A tyrosine just short of the target's C-terminus marks one end of the binding site, offering both an aromatic face and a hydroxyl. The target is a DUF2513 domain-containing protein, or possibly one domain of it, and the binder is a 63-residue minibinder.

Target sequence: MKMNINLIRDILLQSEINKFIFPKFEESIYKRPELEFLDKYTISEVVYHLKIIEQEKLLEMSFYRNSIEVKDLTAKGHFFLLEIRDNSVWEKTLNISKKIGVSSLTALKDIAVQVSSSLIVNYFK

Starting binder: QKFTKKELIEQANYLRKLIRIAAEEGSAEFKEKGKEAKARLKLVEKLIKEMEEEEEEGGEENN

Predicted structure:
Amino acid sequence: MKMNINLIRDILLQSEINKFIFPKFEESIYKRPELEFLDKYTISEVVYHLKIIEQEKLLEMSFYRNSIEVKDLTAKGHFFLLEIRDNSVWEKTLNISKKIGVSSLTALKDIAVQVSSSLIVNYFK
Amino acid sequence: QKFTKKELIEQANYLRKLIRIAAEEGSAEFKEKGKEAKARLKLVEKLIKEMEEEEEEGGEENN
Repeated sequence: MKMNINLIRDILLQSEINKFIFPKFEESIYKRPELEFLDKYTISEVVYHLKIIEQEKLLEMSFYRNSIEVKDLTAKGHFFLLEIRDNSVWEKTLNISKKIGVSSLTALKDIAVQVSSSLIVNYFK
Repeated sequence: QKFTKKELIEQANYLRKLIRIAAEEGSAEFKEKGKEAKARLKLVEKLIKEMEEEEEEGGEENN
């Protein structure tokens, strides 16, 4: 399964607004949260991305037997979101990431930092 | 291909939040991140000030 960086960004942005619980598999007694951006993804796709985010320590999460509790951004998560929050930065970062074939959040953040820096420096030229 | 004034103001507000978060964490890693956030905030604030001065000069000089 390939990492979807838009899904990761949307999960992080939603976590600033509210906590939510997500089912771990189809047979879970927990319903999918009513979050429109998740509707186009399978449970396994969302769980895959929640595991990536947990491994990178960007969100405070608890993994239970049938569910995943998504709580708050960590300090690391807040700093990560700085670089990808702005839509102008994000659009450019996406284009570069697709061209290069980025497969890690570290590489994604590094691109976003460089895009941000370029836009700031262009202001002084 | 420039940030708008609104985008810069939003970045400044978020950077101020990050500086508080870094101070609360207190580890060596987050002290360094806080220092970097302060430096970036200074640049963003300078850009905002320059945009505001350009707006004032343009309006006043046409008077």

That tyrosine, Tyr123, shares a target helix with Ser116, Leu119, Ile120 and Phe124, which meet the binder's N-terminal loop and second helix. Another target helix presents Ala75, His78, Phe79 and Leu82, mainly to the binder's first helix, with the charged Glu83, Arg85 and Asp86 close by. Every structure and outcome here is computed, and none is a laboratory measurement. Each variant is built on the best design so far, the incumbent, and judged against it.

The predicted effect of Thr4→Pro on binding is severely detrimental. Thr4 lies in the binder's N-terminal loop and has no lasting hold on the target, yet with proline the complex cannot be modelled reliably. Lost contacts don't explain this; perhaps proline constrains the backbone that positions neighbouring Phe3.

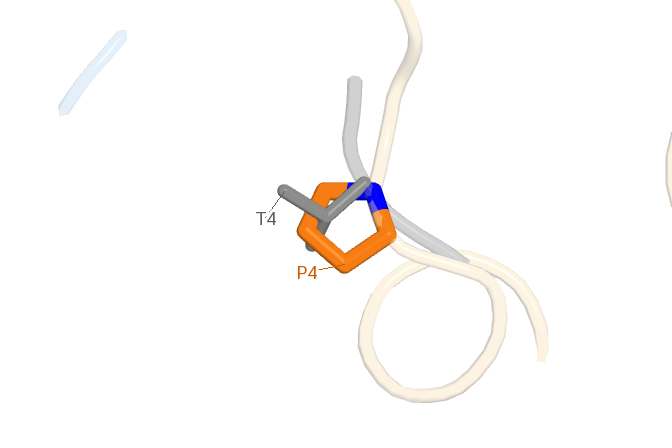
Thr4→Pro, with no target residue near enough to draw; close-ups show the old side chain in gray, the new in orange and target residues in blue. These views use one predicted model apiece and draw its polar contacts as dashes; the discussion ignores those that don't recur across predictions.

With Lys2→Arg/Leu47→Ala, predicted affinity rises sharply. Arginine rests against the target's Tyr123 as lysine did, while alanine, in the second helix, keeps Tyr123 but gives up Phe124. The binder's Leu8 now reaches Tyr123, its Glu50 reaches Phe124, and its Gln1 backbone hydrogen-bonds to Asn122. A smaller residue 47 may let the helices settle closer, though neither swap is tested alone. Both are carried forward.

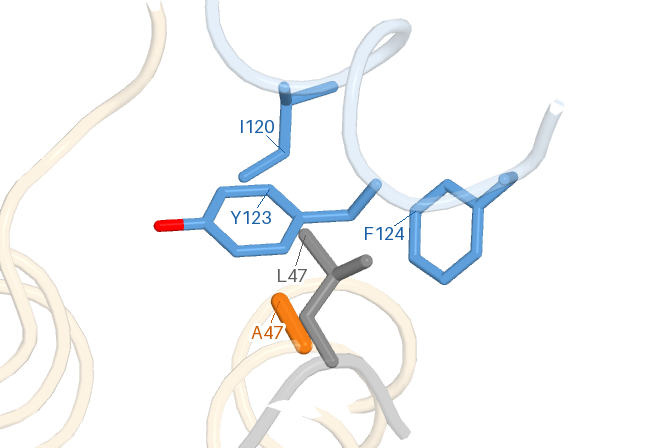
Leu47→Ala beside the target's Ile120, Tyr123 and Phe124.

The Glu7→Gln variant's predicted affinity is higher than the incumbent's. In the first helix, glutamate hydrogen-bonds to the target's Ser88, but the starting model puts its charge close to Asp86. Glutamine hydrogen-bonds to both. A neutral amide can donate to a carboxylate that an acid would repel, which probably explains the gain, and Gln7 stays.

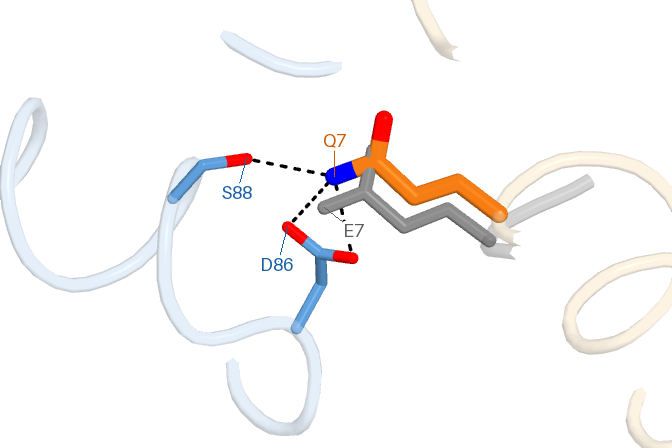
Glu7→Gln with the target's Asp86 and Ser88.

The computed effect of Glu32→Lys is neutral. Neither side chain at this second-helix position engages the target consistently, so the reversed charge presumably faces solvent. The incumbent stands.

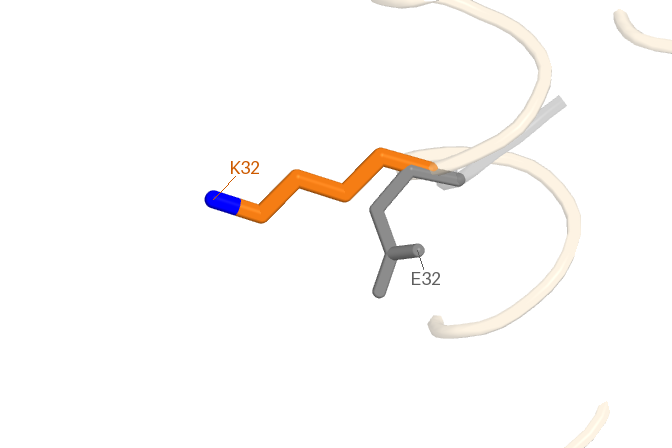
Glu32→Lys, with no target residue within drawing range.

With Ile21→Val, predicted affinity holds steady. Valine sits against the target's Ala75 and His78 just as isoleucine does, so the extra methyl on this first-helix residue seems dispensable. With nothing gained, Ile21 remains.

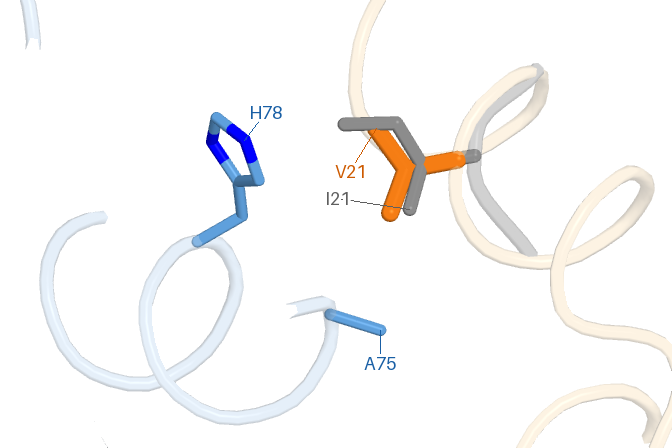
Ile21→Val against the target's Ala75 and His78.

The Ile21→His variant is predicted to bind far more weakly than the incumbent. Where isoleucine fits against the target's Ala75 and His78, histidine leaves no dependable bound arrangement. Since valine works, the spot appears to want a compact aliphatic group and to suit a polar ring poorly.

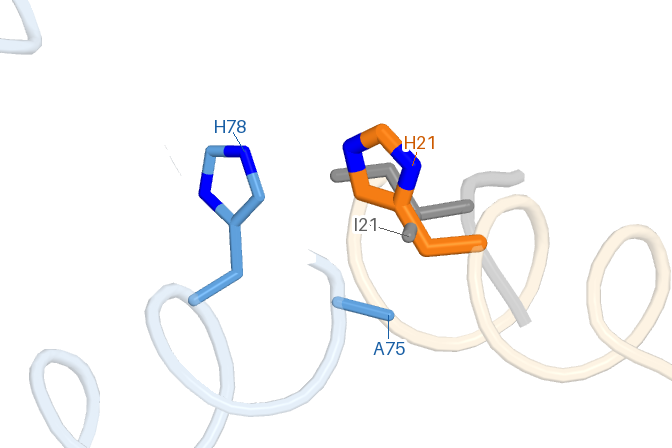
Ile21→His beside the target's Ala75 and His78.

Ala22→Gly has essentially no effect on predicted binding. The alanine methyl lies against the target's Phe79, which glycine only grazes, while the binder's Lys17 picks up a salt bridge to the target's Glu16. Either the methyl matters little or the changes offset each other. Ala22 is retained.

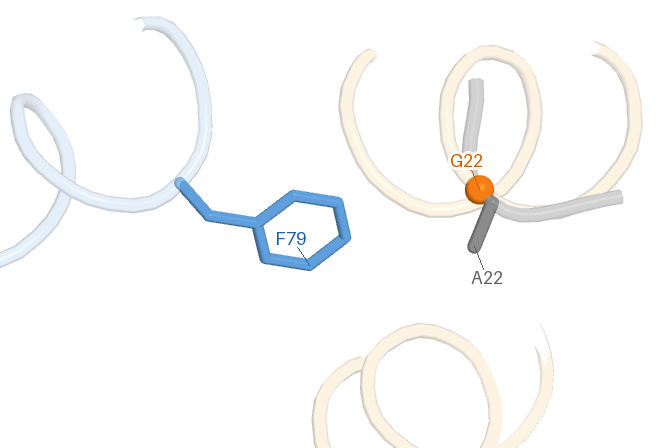
Ala22→Gly next to the target's Phe79.

With Phe3→Gly/Arg40→Glu, predicted affinity collapses. In the incumbent, Phe3 nestles among the target's Val89, Ser116, Leu119 and Ile120, and its backbone hydrogen-bonds to Tyr123. Arg40, on the second helix, leans on Leu82 and Ile120 and forms a salt bridge with Glu83. The variant has no trustworthy placement at all. Emptying a hydrophobic pocket could do this, as could facing Glu83 with an acid, and the two cannot be separated.

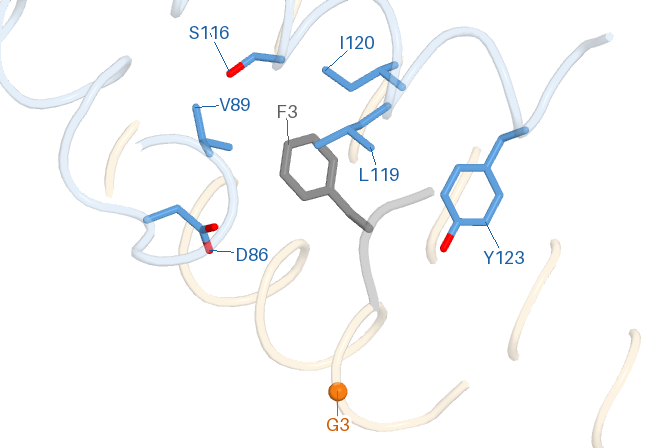
Phe3→Gly, laid onto the earlier design's pose, with the target's Val89, Ser116, Leu119, Ile120 and Tyr123.

The Phe3→Ala/Leu43→Phe variant's computed affinity is much lower than the incumbent's. Of Phe3's partners on the target, alanine keeps only Leu119, to which it also makes a backbone hydrogen bond. Phe43, on the second helix, adds Ile120 to leucine's contact with Phe124, but the binder's Arg40 loses Leu82 and Ile120, and Leu8 leaves Tyr123. New polar contacts elsewhere do not compensate. Both variants that remove the Phe3 ring fare badly, which implicates it, though each carries another swap.

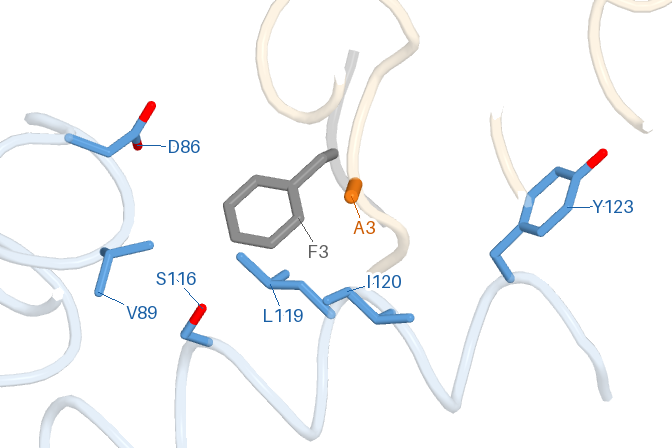
Phe3→Ala among the target's Val89, Ser116, Leu119, Ile120 and Tyr123.

The predicted effect of Glu50→Lys is favorable. Glutamate, late in the second helix, lies against the target's Phe124; lysine instead runs along Tyr123 and hydrogen-bonds to its backbone. Carbonyls at a helix's C-terminal end often lack partners, so a positively charged donor plausibly suits this spot better than an acid. Lys50 joins the incumbent.

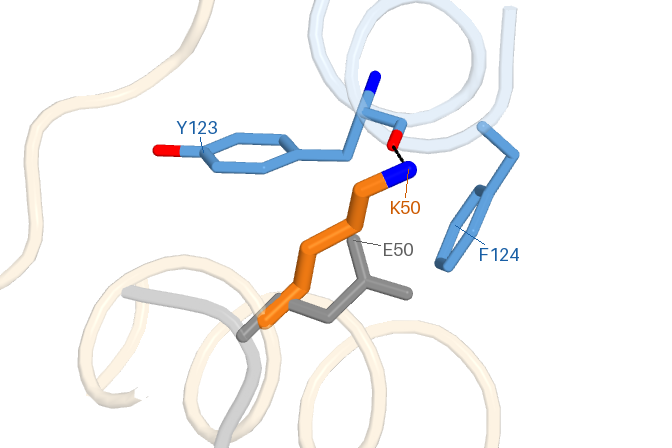
Glu50→Lys with the target's Tyr123 and Phe124.

With Glu25→Ile, modelled affinity falls steeply. Glutamate, at the far end of the first helix, rests on the target's Ala75, whereas isoleucine scarcely reaches it. So small a change in contact hardly accounts for so large a loss, and the cause remains unclear. Glu25 stays.

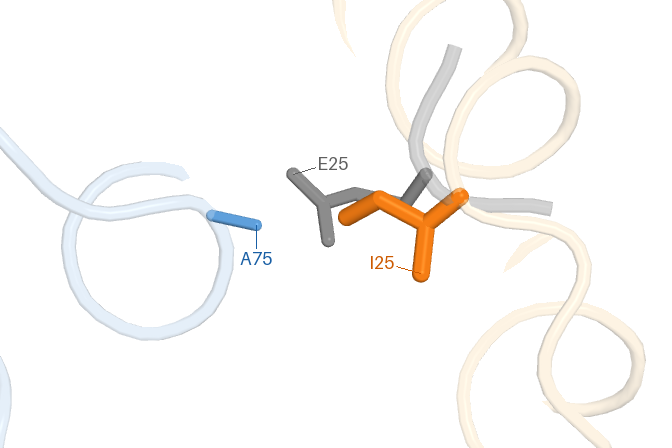
Glu25→Ile near the target's Ala75.

The Leu18→Ala variant is predicted to bind more tightly than the incumbent. Leucine, midway along the first helix, spans the target's His78, Phe79 and Leu82, while alanine touches only Phe79. The binder's Tyr14 gives up Leu82 and its hydrogen bond to the His78 backbone, gaining one to Arg85, and Arg40 also leaves Leu82. The lost contacts don't explain a gain, but leucine may have been crowding the two helices. Ala18 is carried forward.

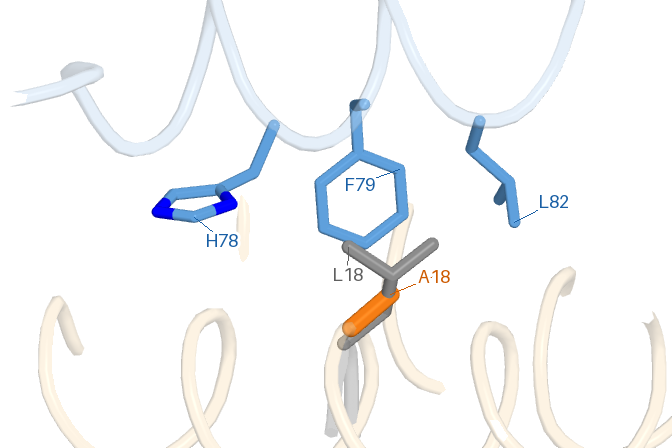
Leu18→Ala facing the target's His78, Phe79 and Leu82.

The effect of Lys46→Met on modelled binding is negligible. Both side chains extend from the second helix to lie against the target's Phe124, suggesting that the aliphatic stem makes this contact and the charge adds little. Lys46 remains.

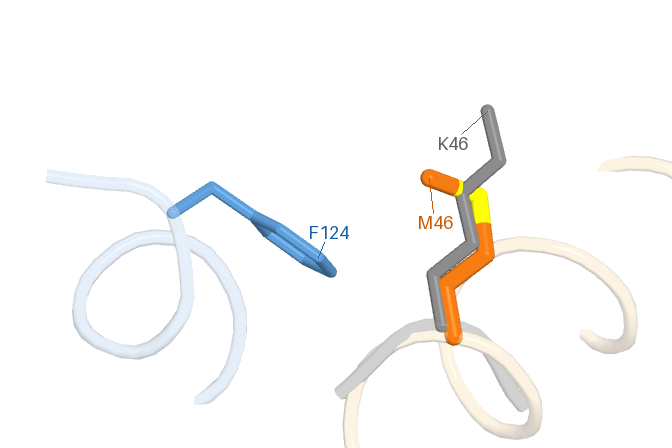
Lys46→Met against the target's Phe124.

With Phe3→Tyr/Tyr14→Met, predicted affinity falls. Tyr3 keeps all of phenylalanine's contacts and adds a hydrogen bond to the target's Ser116. Met14 still lies against Arg85 but loses tyrosine's hydrogen bond to it. The cost could come from burying a hydroxyl in a largely hydrophobic pocket or from losing that polar link, and neither swap is kept.

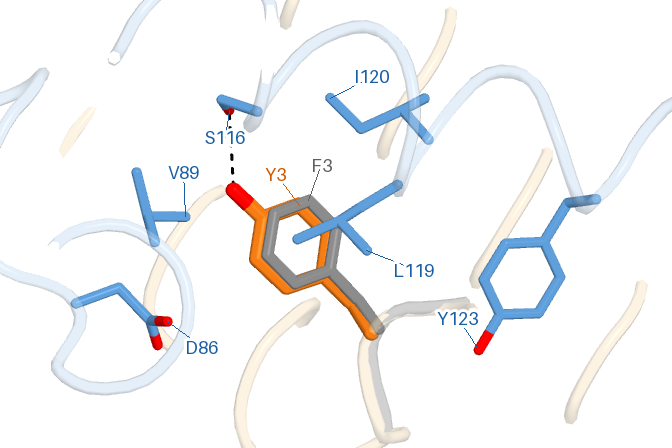
Phe3→Tyr among the target's Val89, Ser116, Leu119, Ile120 and Tyr123.

The Arg2→Ser variant's predicted affinity is about the same as the incumbent's. Serine touches the target's Asn122 and Tyr123, as arginine does. The binder's Phe3 and Lys50 lose their hydrogen bonds to Tyr123 and Leu8 pulls away, but Glu54 gains a bond to that tyrosine and Lys50 reaches Phe124. Arginine therefore looks dispensable here, although the incumbent keeps it.

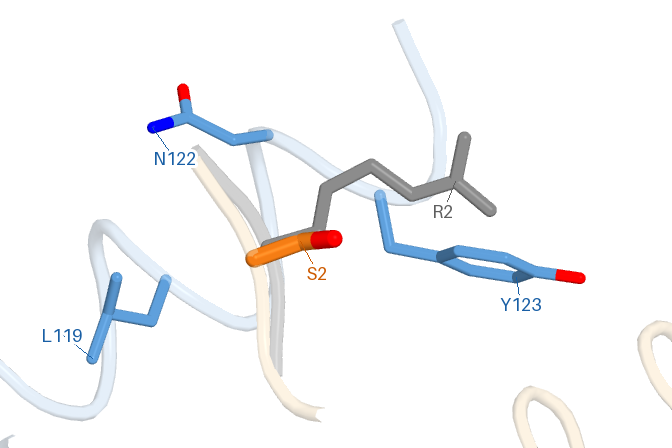
Arg2→Ser beside the target's Leu119, Asn122 and Tyr123.

The computed effect of Gln7→Lys/Ala47→Phe on binding is detrimental. Lysine trades glutamine's hydrogen bonds to the target's Asp86 and Ser88 for a salt bridge to Asp86. Phenylalanine adds Ile120 to the Tyr123 and Phe124 contacts that alanine makes in the incumbent, but the binder's Phe3 and Leu8 lose their links to Tyr123. Bulk at 47 may wedge this end open, in keeping with the earlier gain that included Leu47→Ala, though Lys7 could share the blame. The incumbent is unchanged.

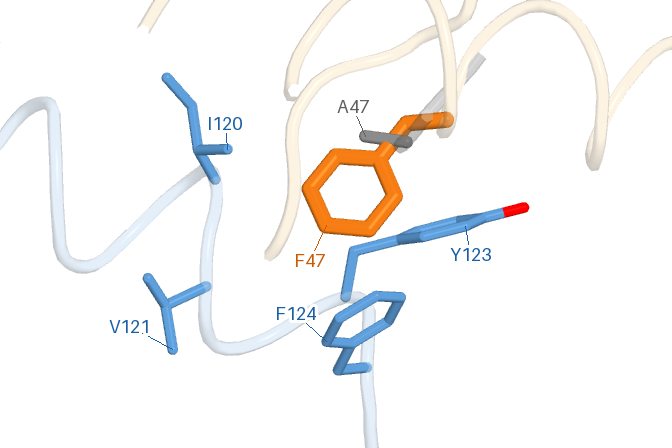
Ala47→Phe with the target's Ile120, Val121, Tyr123 and Phe124.

With Tyr14→Asp, predicted affinity holds level. Tyrosine lies against the target's Arg85 and hydrogen-bonds to it; aspartate makes a salt bridge instead and touches Leu82, but brings its charge near the target's Glu16. These effects may cancel, and the ring itself seems unnecessary. Tyr14 stays.

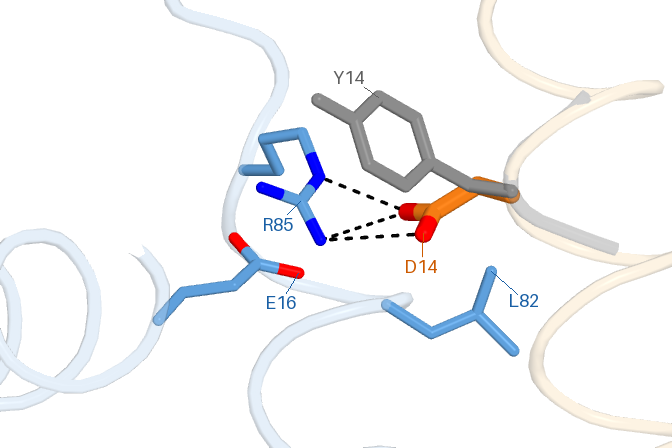
Tyr14→Asp with the target's Glu16, Leu82 and Arg85.

The best design overall carries Lys2→Arg/Glu7→Gln/Leu18→Ala/Leu47→Ala/Glu50→Lys. It is predicted to bind far better than the starting binder, with a confidently modelled interface.

Final binder: QRFTKKQLIEQANYLRKAIRIAAEEGSAEFKEKGKEAKARLKLVEKAIKKMEEEEEEGGEENN

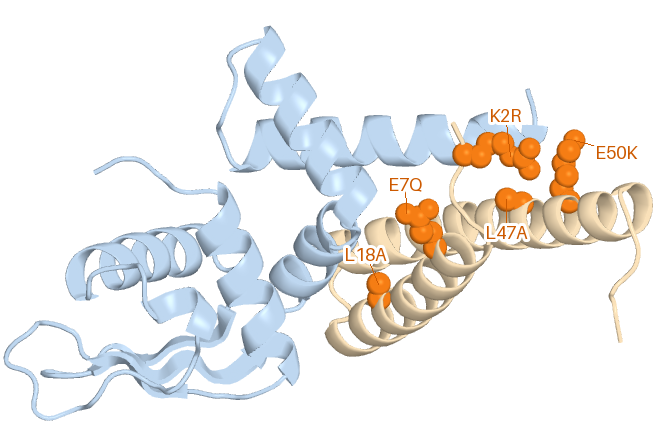
The whole final complex, with the target in pale blue, the binder in pale orange and side chains that differ from the start as orange spheres.

The predictions favor a binder that holds both ends of the site without overfilling it. At the target's Tyr123 end, they favor phenylalanine at binder position 3 for the pocket of Val89, Ser116, Leu119 and Ile120, and probably a small residue at 47, though both readings rest on paired swaps. Lysine at 50 supplies a donor for the Tyr123 backbone, while positions 2 and 46 tolerate change. Along the target's Ala75–Leu82 helix, they favor alanine at 18, a compact aliphatic residue at 21 and the original glutamate at 25. Between the ends, the preferred chemistry is polar: a neutral amide at 7 for the target's Asp86 and Ser88, a partner at 14 for Arg85, and probably arginine at 40 for Glu83.

The models argue against proline at 4, histidine at 21, isoleucine at 25, acids at 7 or 50 and, less certainly, a truncated residue 3 or a bulky residue 47. Against this target, extra contacts alone are a poor guide to predicted affinity.